# Designing a minibinder against a Streptomyces GntR-family regulator

The surface in question is the exposed edge of a β-strand in a GntR-family regulator from Streptomyces. A 64-residue minibinder lays its fifth strand along this edge, pairing backbone to backbone, while its side chains rest on the neighbouring sheet and loop.

Target: MGDLCVTTRYEFLSDGRPVQLSESWEPMAITDGTPIVLPEMGPLAGMGVVERMHSIGVQVETAVEVPRPARATQAQANLLGISVGDLVLEIERTYYDSDGRPVETADIVVPDVRWEVAYEFGIDGAQ

Starting binder: EDYELNFGDVPITLPDGTTIEIEVEVEEEDDEDVLLEITETITIRFPDGSTITIRILYEIIRLN

Backbone model:
Amino acid sequence: MGDLCVTTRYEFLSDGRPVQLSESWEPMAITDGTPIVLPEMGPLAGMGVVERMHSIGVQVETAVEVPRPARATQAQANLLGISVGDLVLEIERTYYDSDGRPVETADIVVPDVRWEVAYEFGIDGAQ
Amino acid sequence: EDYELNFGDVPITLPDGTTIEIEVEVEEEDDEDVLLEITETITIRFPDGSTITIRILYEIIRLN
């Protein structure tokens, strides 16, 4: 029997217009039997991966995000209401627990390059 | 007294007039790669008439 995984695909619409696509992957070895196994149907829906994982005793320690400019695929263009080859920003994100195990991976697609992507980090023990 | 836990037919109304409607559909798949699909649609309607809609597809898949 292979490992099971929950994939969660999101389409976000503001006033009926698509504004973002997301797809996440969470191994059921971590979430099965918990209230967060279907992330947006449980009691912490909308709270984000970090808070949901903390609620089941999984300490998220590290986030890695890799934003890349890209050209919209046919599938992305269909879902976002844009043209194939239009500029999009693709963001790959992985959260890791305190043992370095990946607990969630997400691919995020934003169709309007005029939107800003901002990062804020705490810097402890800086030289 | 009727139980008030039905989703999909009766939206939740917040004190400011915002409504939240959730629709859920479950489908067992014939595809050997996908064991279960669940569709969830969350619609938030604000008092000014604006909306946010979140369409969500869950799939339970085998990694081998």

All structures and binding outcomes here come from computed models of the complex, not from measurement.

## The paired strand

The first candidate carries Glu28Pro and Arg55Lys. Binder Glu28 has no lasting contact, while Arg55 forms a salt bridge with target Glu11 and lies against Leu13. The predicted effect on affinity is beneficial, and both are kept. Lys55 retains the backbone pairing and Leu13 contact but loses the salt bridge, so the contacts do not explain the gain. Perhaps proline stiffens its loop.

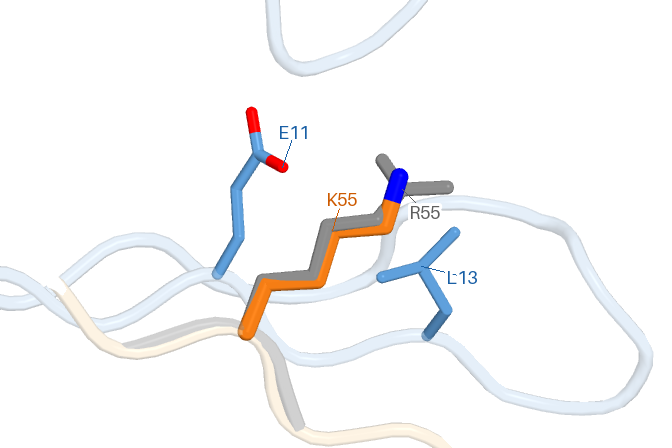
Arg55Lys beside target Glu11 and Leu13, with the old side chain gray, the new one orange and target residues blue. Here and below, any dashes link polar atoms that lie close in one sampled model; the discussion ignores those that don't recur across predictions.

Next the binder is altered by Thr51Ser, Glu59Lys and Ile60Val, where it hydrogen-bonds to target Asp15, forms a salt bridge with Arg9 and touches Leu4 and Met28, respectively. Its predicted grip stays about the same, and the changes are set aside. Ser51 and Val60 preserve their contacts, while Lys59 puts like charge near target Arg9, suggesting that this salt bridge matters little.

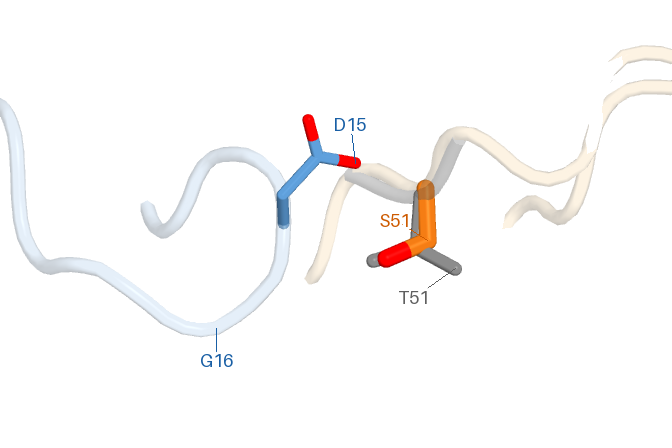
Thr51Ser with target Asp15 and Gly16.

Ile61Met and Leu63Lys replace residues resting on target Cys5 and Thr7, and on Asp3 and Cys5, respectively. Modelled binding seems weaker than for the best design so far. Met61 keeps only its backbone pairing, and Lys63 trades target Cys5 for Trp25. Lost nonpolar cover over the target strand is a plausible cost.

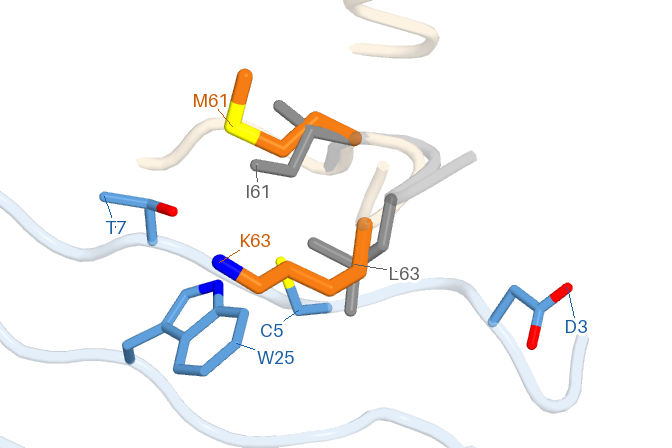
Ile61Met and Leu63Lys with target Asp3, Cys5, Thr7 and Trp25.

Leu14Ile, Ile52Leu and Tyr58His come together. Binder Leu14 makes no stable contact, Ile52 grazes target Leu13, and Tyr58 lies against target Thr8, Leu38, Pro39 and Met41, hydrogen-bonding to the backbone of Glu40 and Met41. With these introduced, binding is predicted to improve greatly, and all three are carried forward.

Leu52 now reaches target Phe12, and His58 sits on target Glu40 and Met41. A binder loop also docks: Asn6 pairs with the backbone of target Gly46, and Phe7 rests on target Glu40 and Ala45. This added surface probably explains the gain, though no single substitution can be credited.

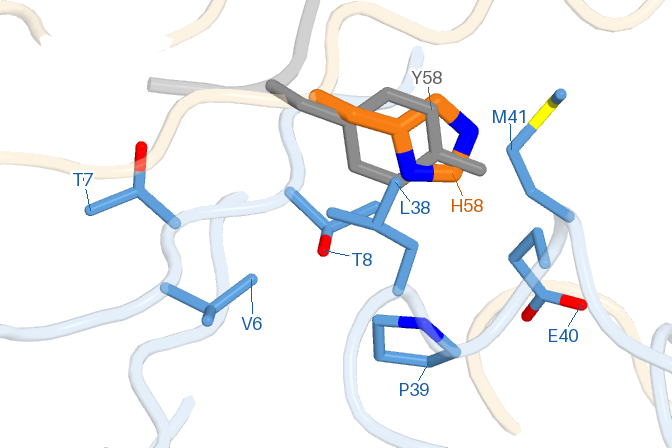
Tyr58His with target Thr8, Leu38, Pro39, Glu40 and Met41.

## The loop around binder Phe7

Asp9Asn changes a residue that hydrogen-bonds to target Tyr95 and the Val49 backbone and touches Arg93; the accompanying Glu40Asp shortens one resting on target Met41. The predicted effect is detrimental. Asn9 engages only target Arg93, binder Phe7 shifts from Ala45 toward Tyr10 and Phe12 of the target, and Asp40 still touches Met41. The loop rearranges, but these contacts do not reveal which substitution costs affinity.

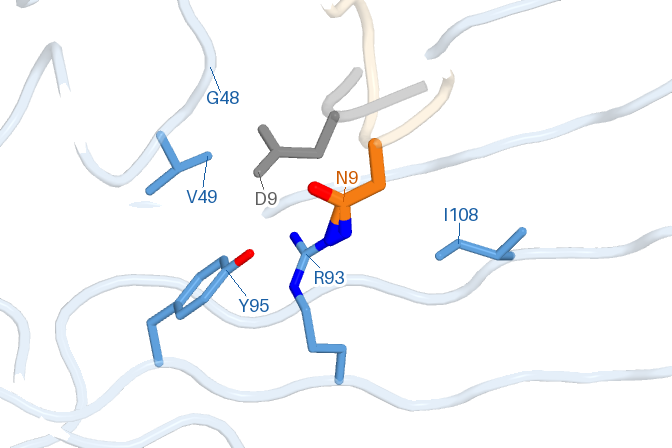
Asp9Asn with target Gly48, Val49, Arg93 and Tyr95.

Phe7Gln removes a ring lying on target Glu40, Ala45 and Gly46, and Glu40Lys reverses the charge of the binder residue beside target Met41. The modelled grip loosens sharply. Lys40 keeps Met41 and adds a hydrogen bond to the target's Glu40 backbone, but Gln7 finds no lasting partner, and binder Gly8 and Asp9 lose hydrogen bonds. The loop probably needs a nonpolar anchor at position 7.

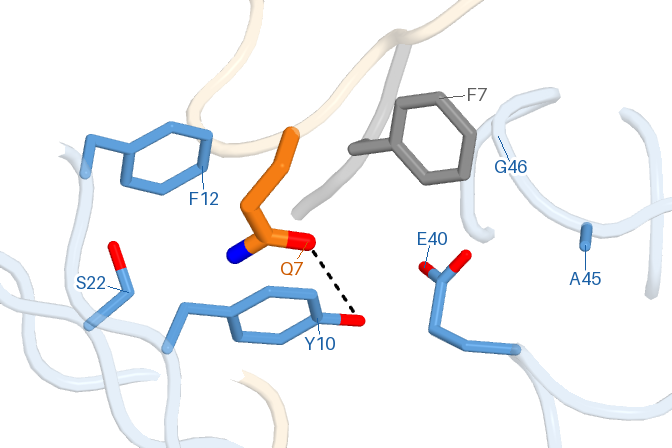
Phe7Gln with target Tyr10, Glu40, Ala45 and Gly46.

Glu40Ile and Ile61Leu alter residues touching target Met41, and Cys5 and Thr7, respectively. Predicted binding is roughly level with the best design so far, which stays. Ile40 touches target Glu40 and Met41, while Leu61 still covers Thr7, apparently enough for this position.

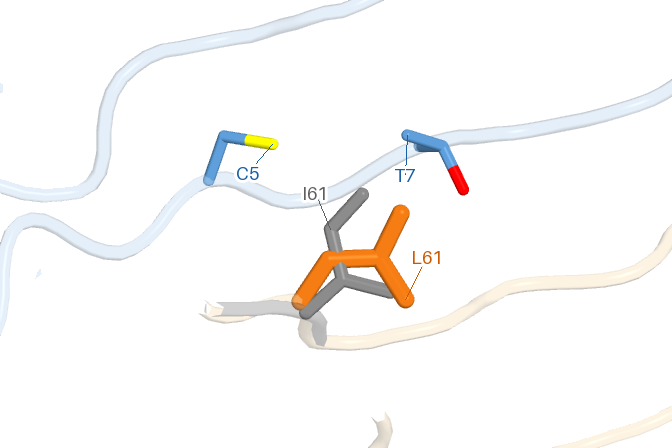
Ile61Leu with target Cys5 and Thr7.

The next candidate combines Gly8Phe, Lys55Arg and Ile61Ala. Binder Gly8 hydrogen-bonds through its backbone to target Glu40, Lys55 lies on Leu13, and Ile61 covers Cys5 and Thr7. Binding is expected to weaken greatly. Phe8 finds a broad patch including target Tyr10, Arg93 and Ile108, and Arg55 regains its salt bridge. However, binder Asp9 leaves target Val49, and Ala61 keeps only backbone pairing. A displaced loop and an uncovered strand may outweigh the new contacts.

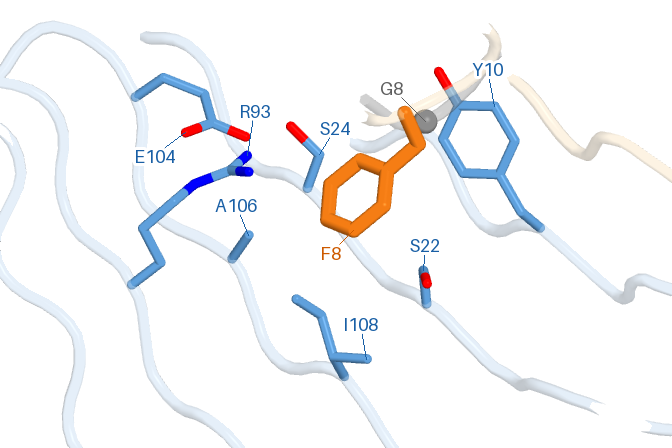
Gly8Phe with target Tyr10, Ser22, Ser24, Arg93, Ala106 and Ile108.

## Outer loops and the strand's flanks

Glu1Gly and Glu29Pro change positions without lasting target contact, alongside Thr53Glu, where threonine pairs with and leans on target Leu13. The computed effect on affinity is favorable, and all three are kept. Glu53 retains only the backbone bond, while binder His58 gains target Leu38. The contacts explain little; loop stiffening by proline is again possible.

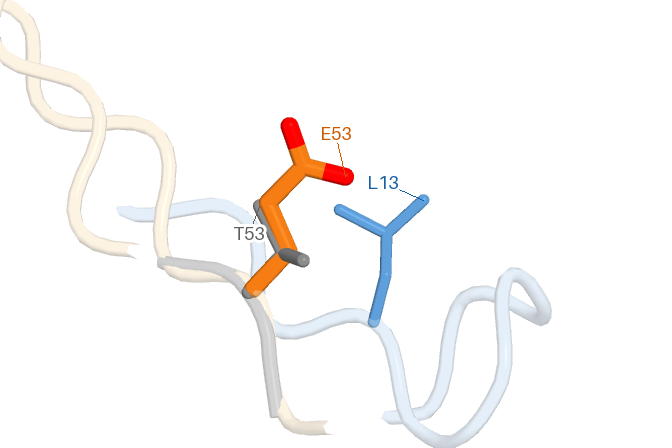
Thr53Glu beside target Leu13.

The binder next takes Asp9Gly, Asp33Asn and Glu40Lys. Its Asp9 touches target Gly48, Val49, Arg93 and Tyr95, its Asp33 has no stable partner, and its Glu40 rests on Met41. The predicted grip is essentially unchanged, and nothing is adopted. Gly9 merely brushes target Arg93, but binder Leu5, Asn6 and Phe7 gain contacts that may compensate. Lys40 bonds to the target backbone as before; its tolerance here points to Phe7Gln as the earlier problem.

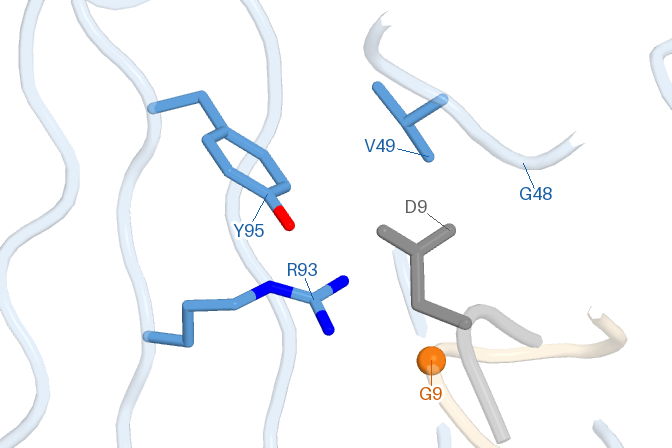
Asp9Gly with target Gly48, Val49, Arg93 and Tyr95.

Asp16Glu and Asp33Asn alter binder loop residues with no lasting target contact. Modelled binding is about level, so the best design so far stands. Neither new side chain engages the target, which probably explains the indifference.

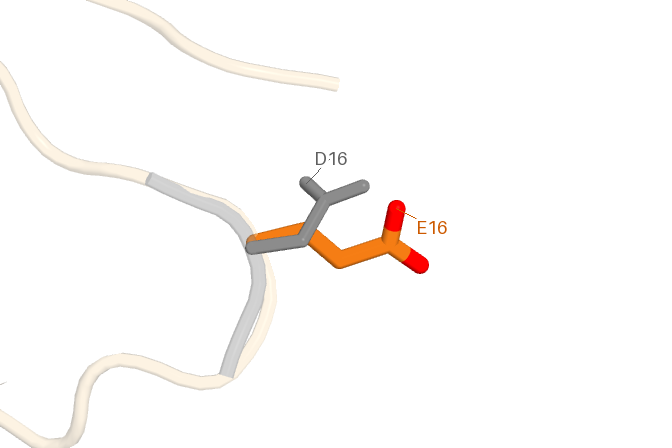
Asp16Glu, with no target residue close enough to be drawn.

Ser50Glu, Ile60Thr and Leu63Glu replace residues that brush target Asp15, rest on Met28 and Leu38, and cover Asp3 and Cys5, respectively. Binding is predicted to weaken. Glu50 brings negative charge near target Asp15, Thr60 loses Leu38, and Glu63 keeps its contacts but places an acid against Asp3. Repulsion and reduced packing could both contribute.

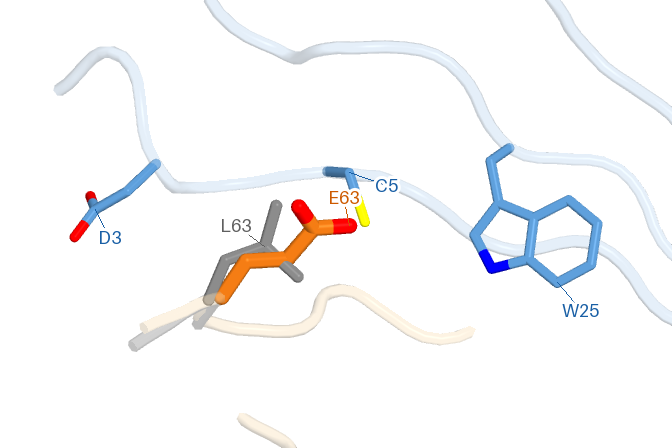
Leu63Glu with target Asp3, Cys5 and Trp25.

## The Phe7 loop and the C-terminal segment

Phe7Ile and Asp9Gly change the loop residues lying on target Glu40, Ala45 and Gly46, and around Val49 and Tyr95. They come with Glu53Val, at a backbone contact with target Leu13. No appreciable effect on affinity is expected, and none is kept. Ile7 settles on target Tyr10, Gly9 grazes Arg93, and Val53 keeps the pairing. Binder Asn6 bonds to target Gly48, suggesting an alternative seating for the loop.

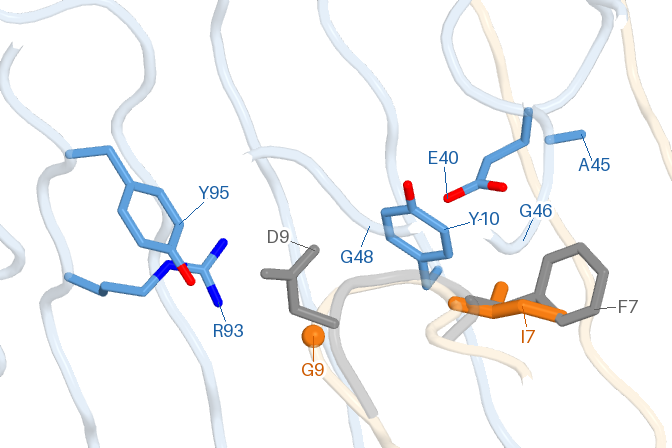
Phe7Ile and Asp9Gly with target Tyr10, Glu40, Ala45, Gly46, Arg93 and Tyr95.

Another candidate carries Asp9Pro, Glu59Asp and Asn64Asp. Binder Asp9 bonds to target Val49 and Tyr95, Glu59 pairs with Thr7, and Asn64 has no stable contact. The modelled grip loosens. Asp59 gains a salt bridge to target Arg9, but Pro9 moves to Ile108, and binder Val10 leaves target Phe12. Since glycine is tolerated at position 9, proline's backbone constraint is a likelier cause than the missing aspartate.

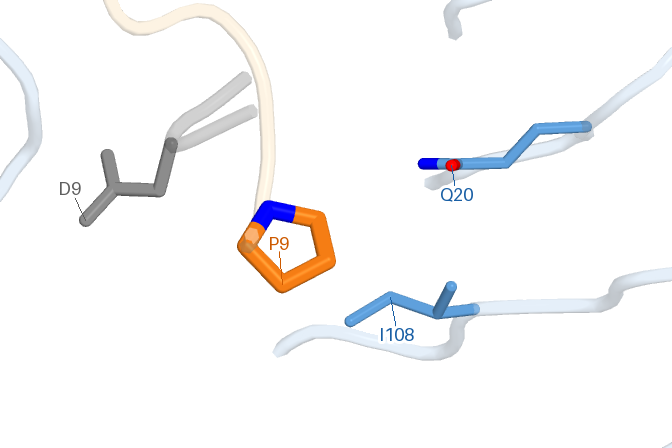
Asp9Pro with target Gln20 and Ile108, the old binder laid onto the new pose.

Glu40Asp, Leu57Glu and Leu63Arg replace side chains resting on target Met41, on Arg9, and on Asp3 and Cys5, respectively. Predicted binding falls below the best design so far. Asp40 keeps target Met41, Glu57 exchanges packing for a salt bridge with Arg9, and Arg63 loses its packing on Asp3. Charged residues may be poor replacements for these leucines, although Glu40Asp is again a suspect.

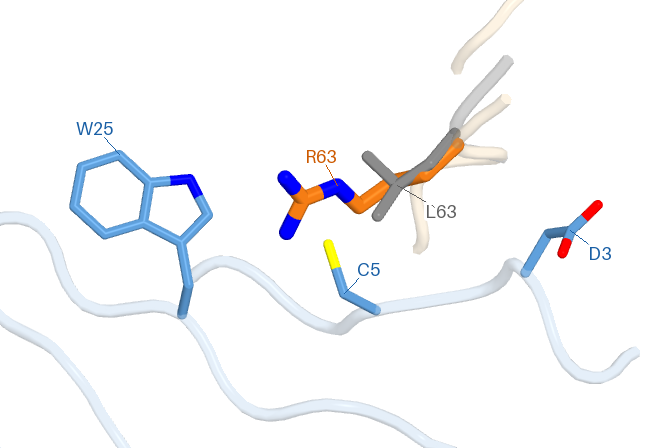
Leu63Arg with target Asp3, Cys5 and Trp25.

Phe7Gly, Ile61Thr and Leu63Ala shrink side chains covering target Glu40, Ala45 and Gly46, then Thr7, then Asp3 and Cys5. Binding is expected to weaken greatly. Gly7 only skims target Arg93, its loop loses hydrogen bonds to Glu40, Gly46 and Val49, Thr61 stops covering Thr7, and Ala63 leaves Cys5. Stripping nonpolar anchors from two regions probably accounts for this.

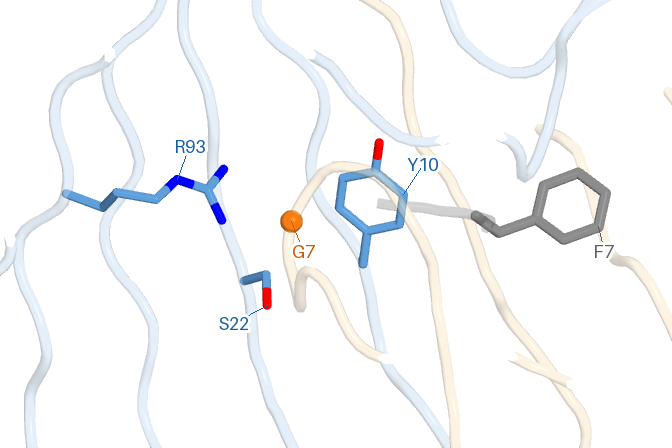
Phe7Gly with target Tyr10, Ser22 and Arg93, the old binder laid onto the new pose.

Phe7Ile returns with Asp33Asn, changing the ring on target Glu40, Ala45 and Gly46 and a residue without lasting contact. The predicted effect is negligible, and neither is retained. Ile7 again finds target Tyr10 and binder Asn6 bonds to Gly48, apparently a fair exchange.

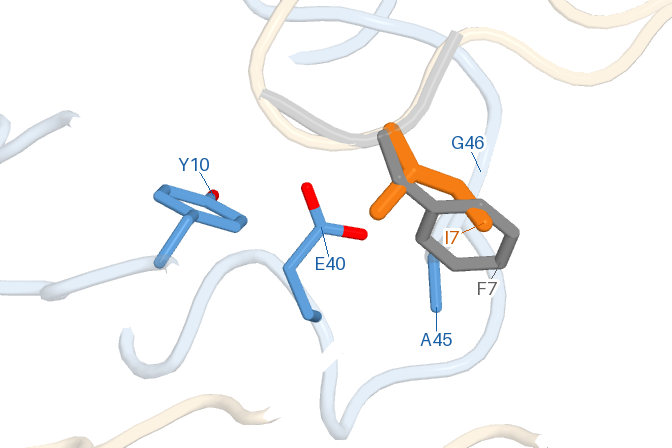
Phe7Ile with target Tyr10, Glu40, Ala45 and Gly46.

Phe7Ile is also paired with Thr19Ile, replacing the same ring and a strand residue with no stable target contact. The computed grip stays much as it was, and the candidate is set aside. Ile19 makes no lasting contact, while Ile7 rests on target Tyr10. Position 7 seems to need nonpolar bulk rather than aromaticity.

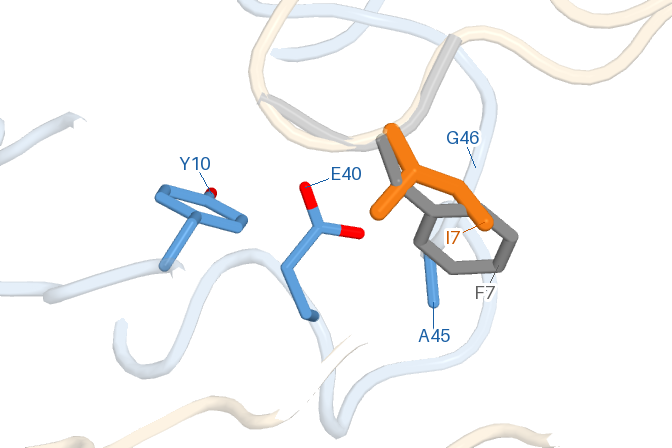
Phe7Ile beside target Tyr10, Glu40, Ala45 and Gly46.

## The whole interface

The best design overall carries Glu1Gly, Leu14Ile, Glu28Pro, Glu29Pro, Ile52Leu, Thr53Glu, Arg55Lys and Tyr58His. It is predicted to bind far better than the starting binder, with a confidently modelled interface.

Final binder: GDYELNFGDVPITIPDGTTIEIEVEVEPPDDEDVLLEITETITIRFPDGSTLEIKILHEIIRLN

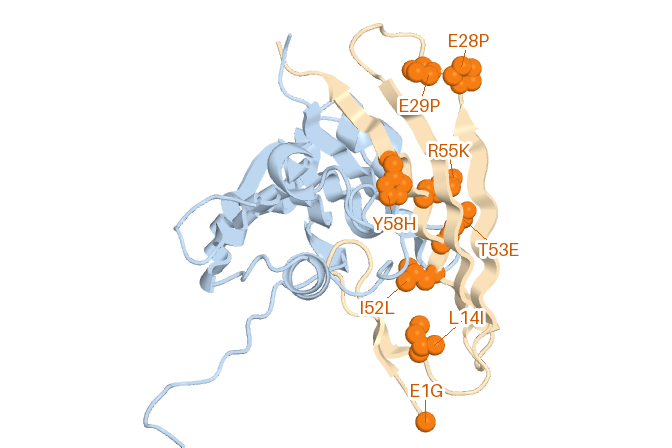
The final complex, with the target pale blue, the binder pale orange and side chains that differ from the start as orange spheres.

The predictions favor continuous backbone pairing between the odd-numbered binder positions from 51 to 63 and the target stretch from Asp15 back to Asp3. Along it, they favor nonpolar side chains: Ile54 on target Phe12, Ile56 on Tyr10, Leu57 on Arg9, isoleucine or valine at 60 on Met28, isoleucine or leucine at 61 on Thr7, and Leu63 on Cys5. Histidine suits position 58, against target residues 38 to 41, though it was only introduced together with Ile14 and Leu52.

They also favor a docked binder loop spanning positions 6 to 10, with phenylalanine or isoleucine at 7, glycine at 8, and aspartate or glycine at 9. Salt bridges to target Arg9 and Glu11 appear dispensable.

The changes to avoid, each seen only alongside others, are glutamine or glycine at binder position 7, a bulky ring at 8, asparagine or proline at 9, aspartate at 40, glutamate at 50 or 57, threonine at 60, methionine or small residues at 61, and charged residues or alanine at 63.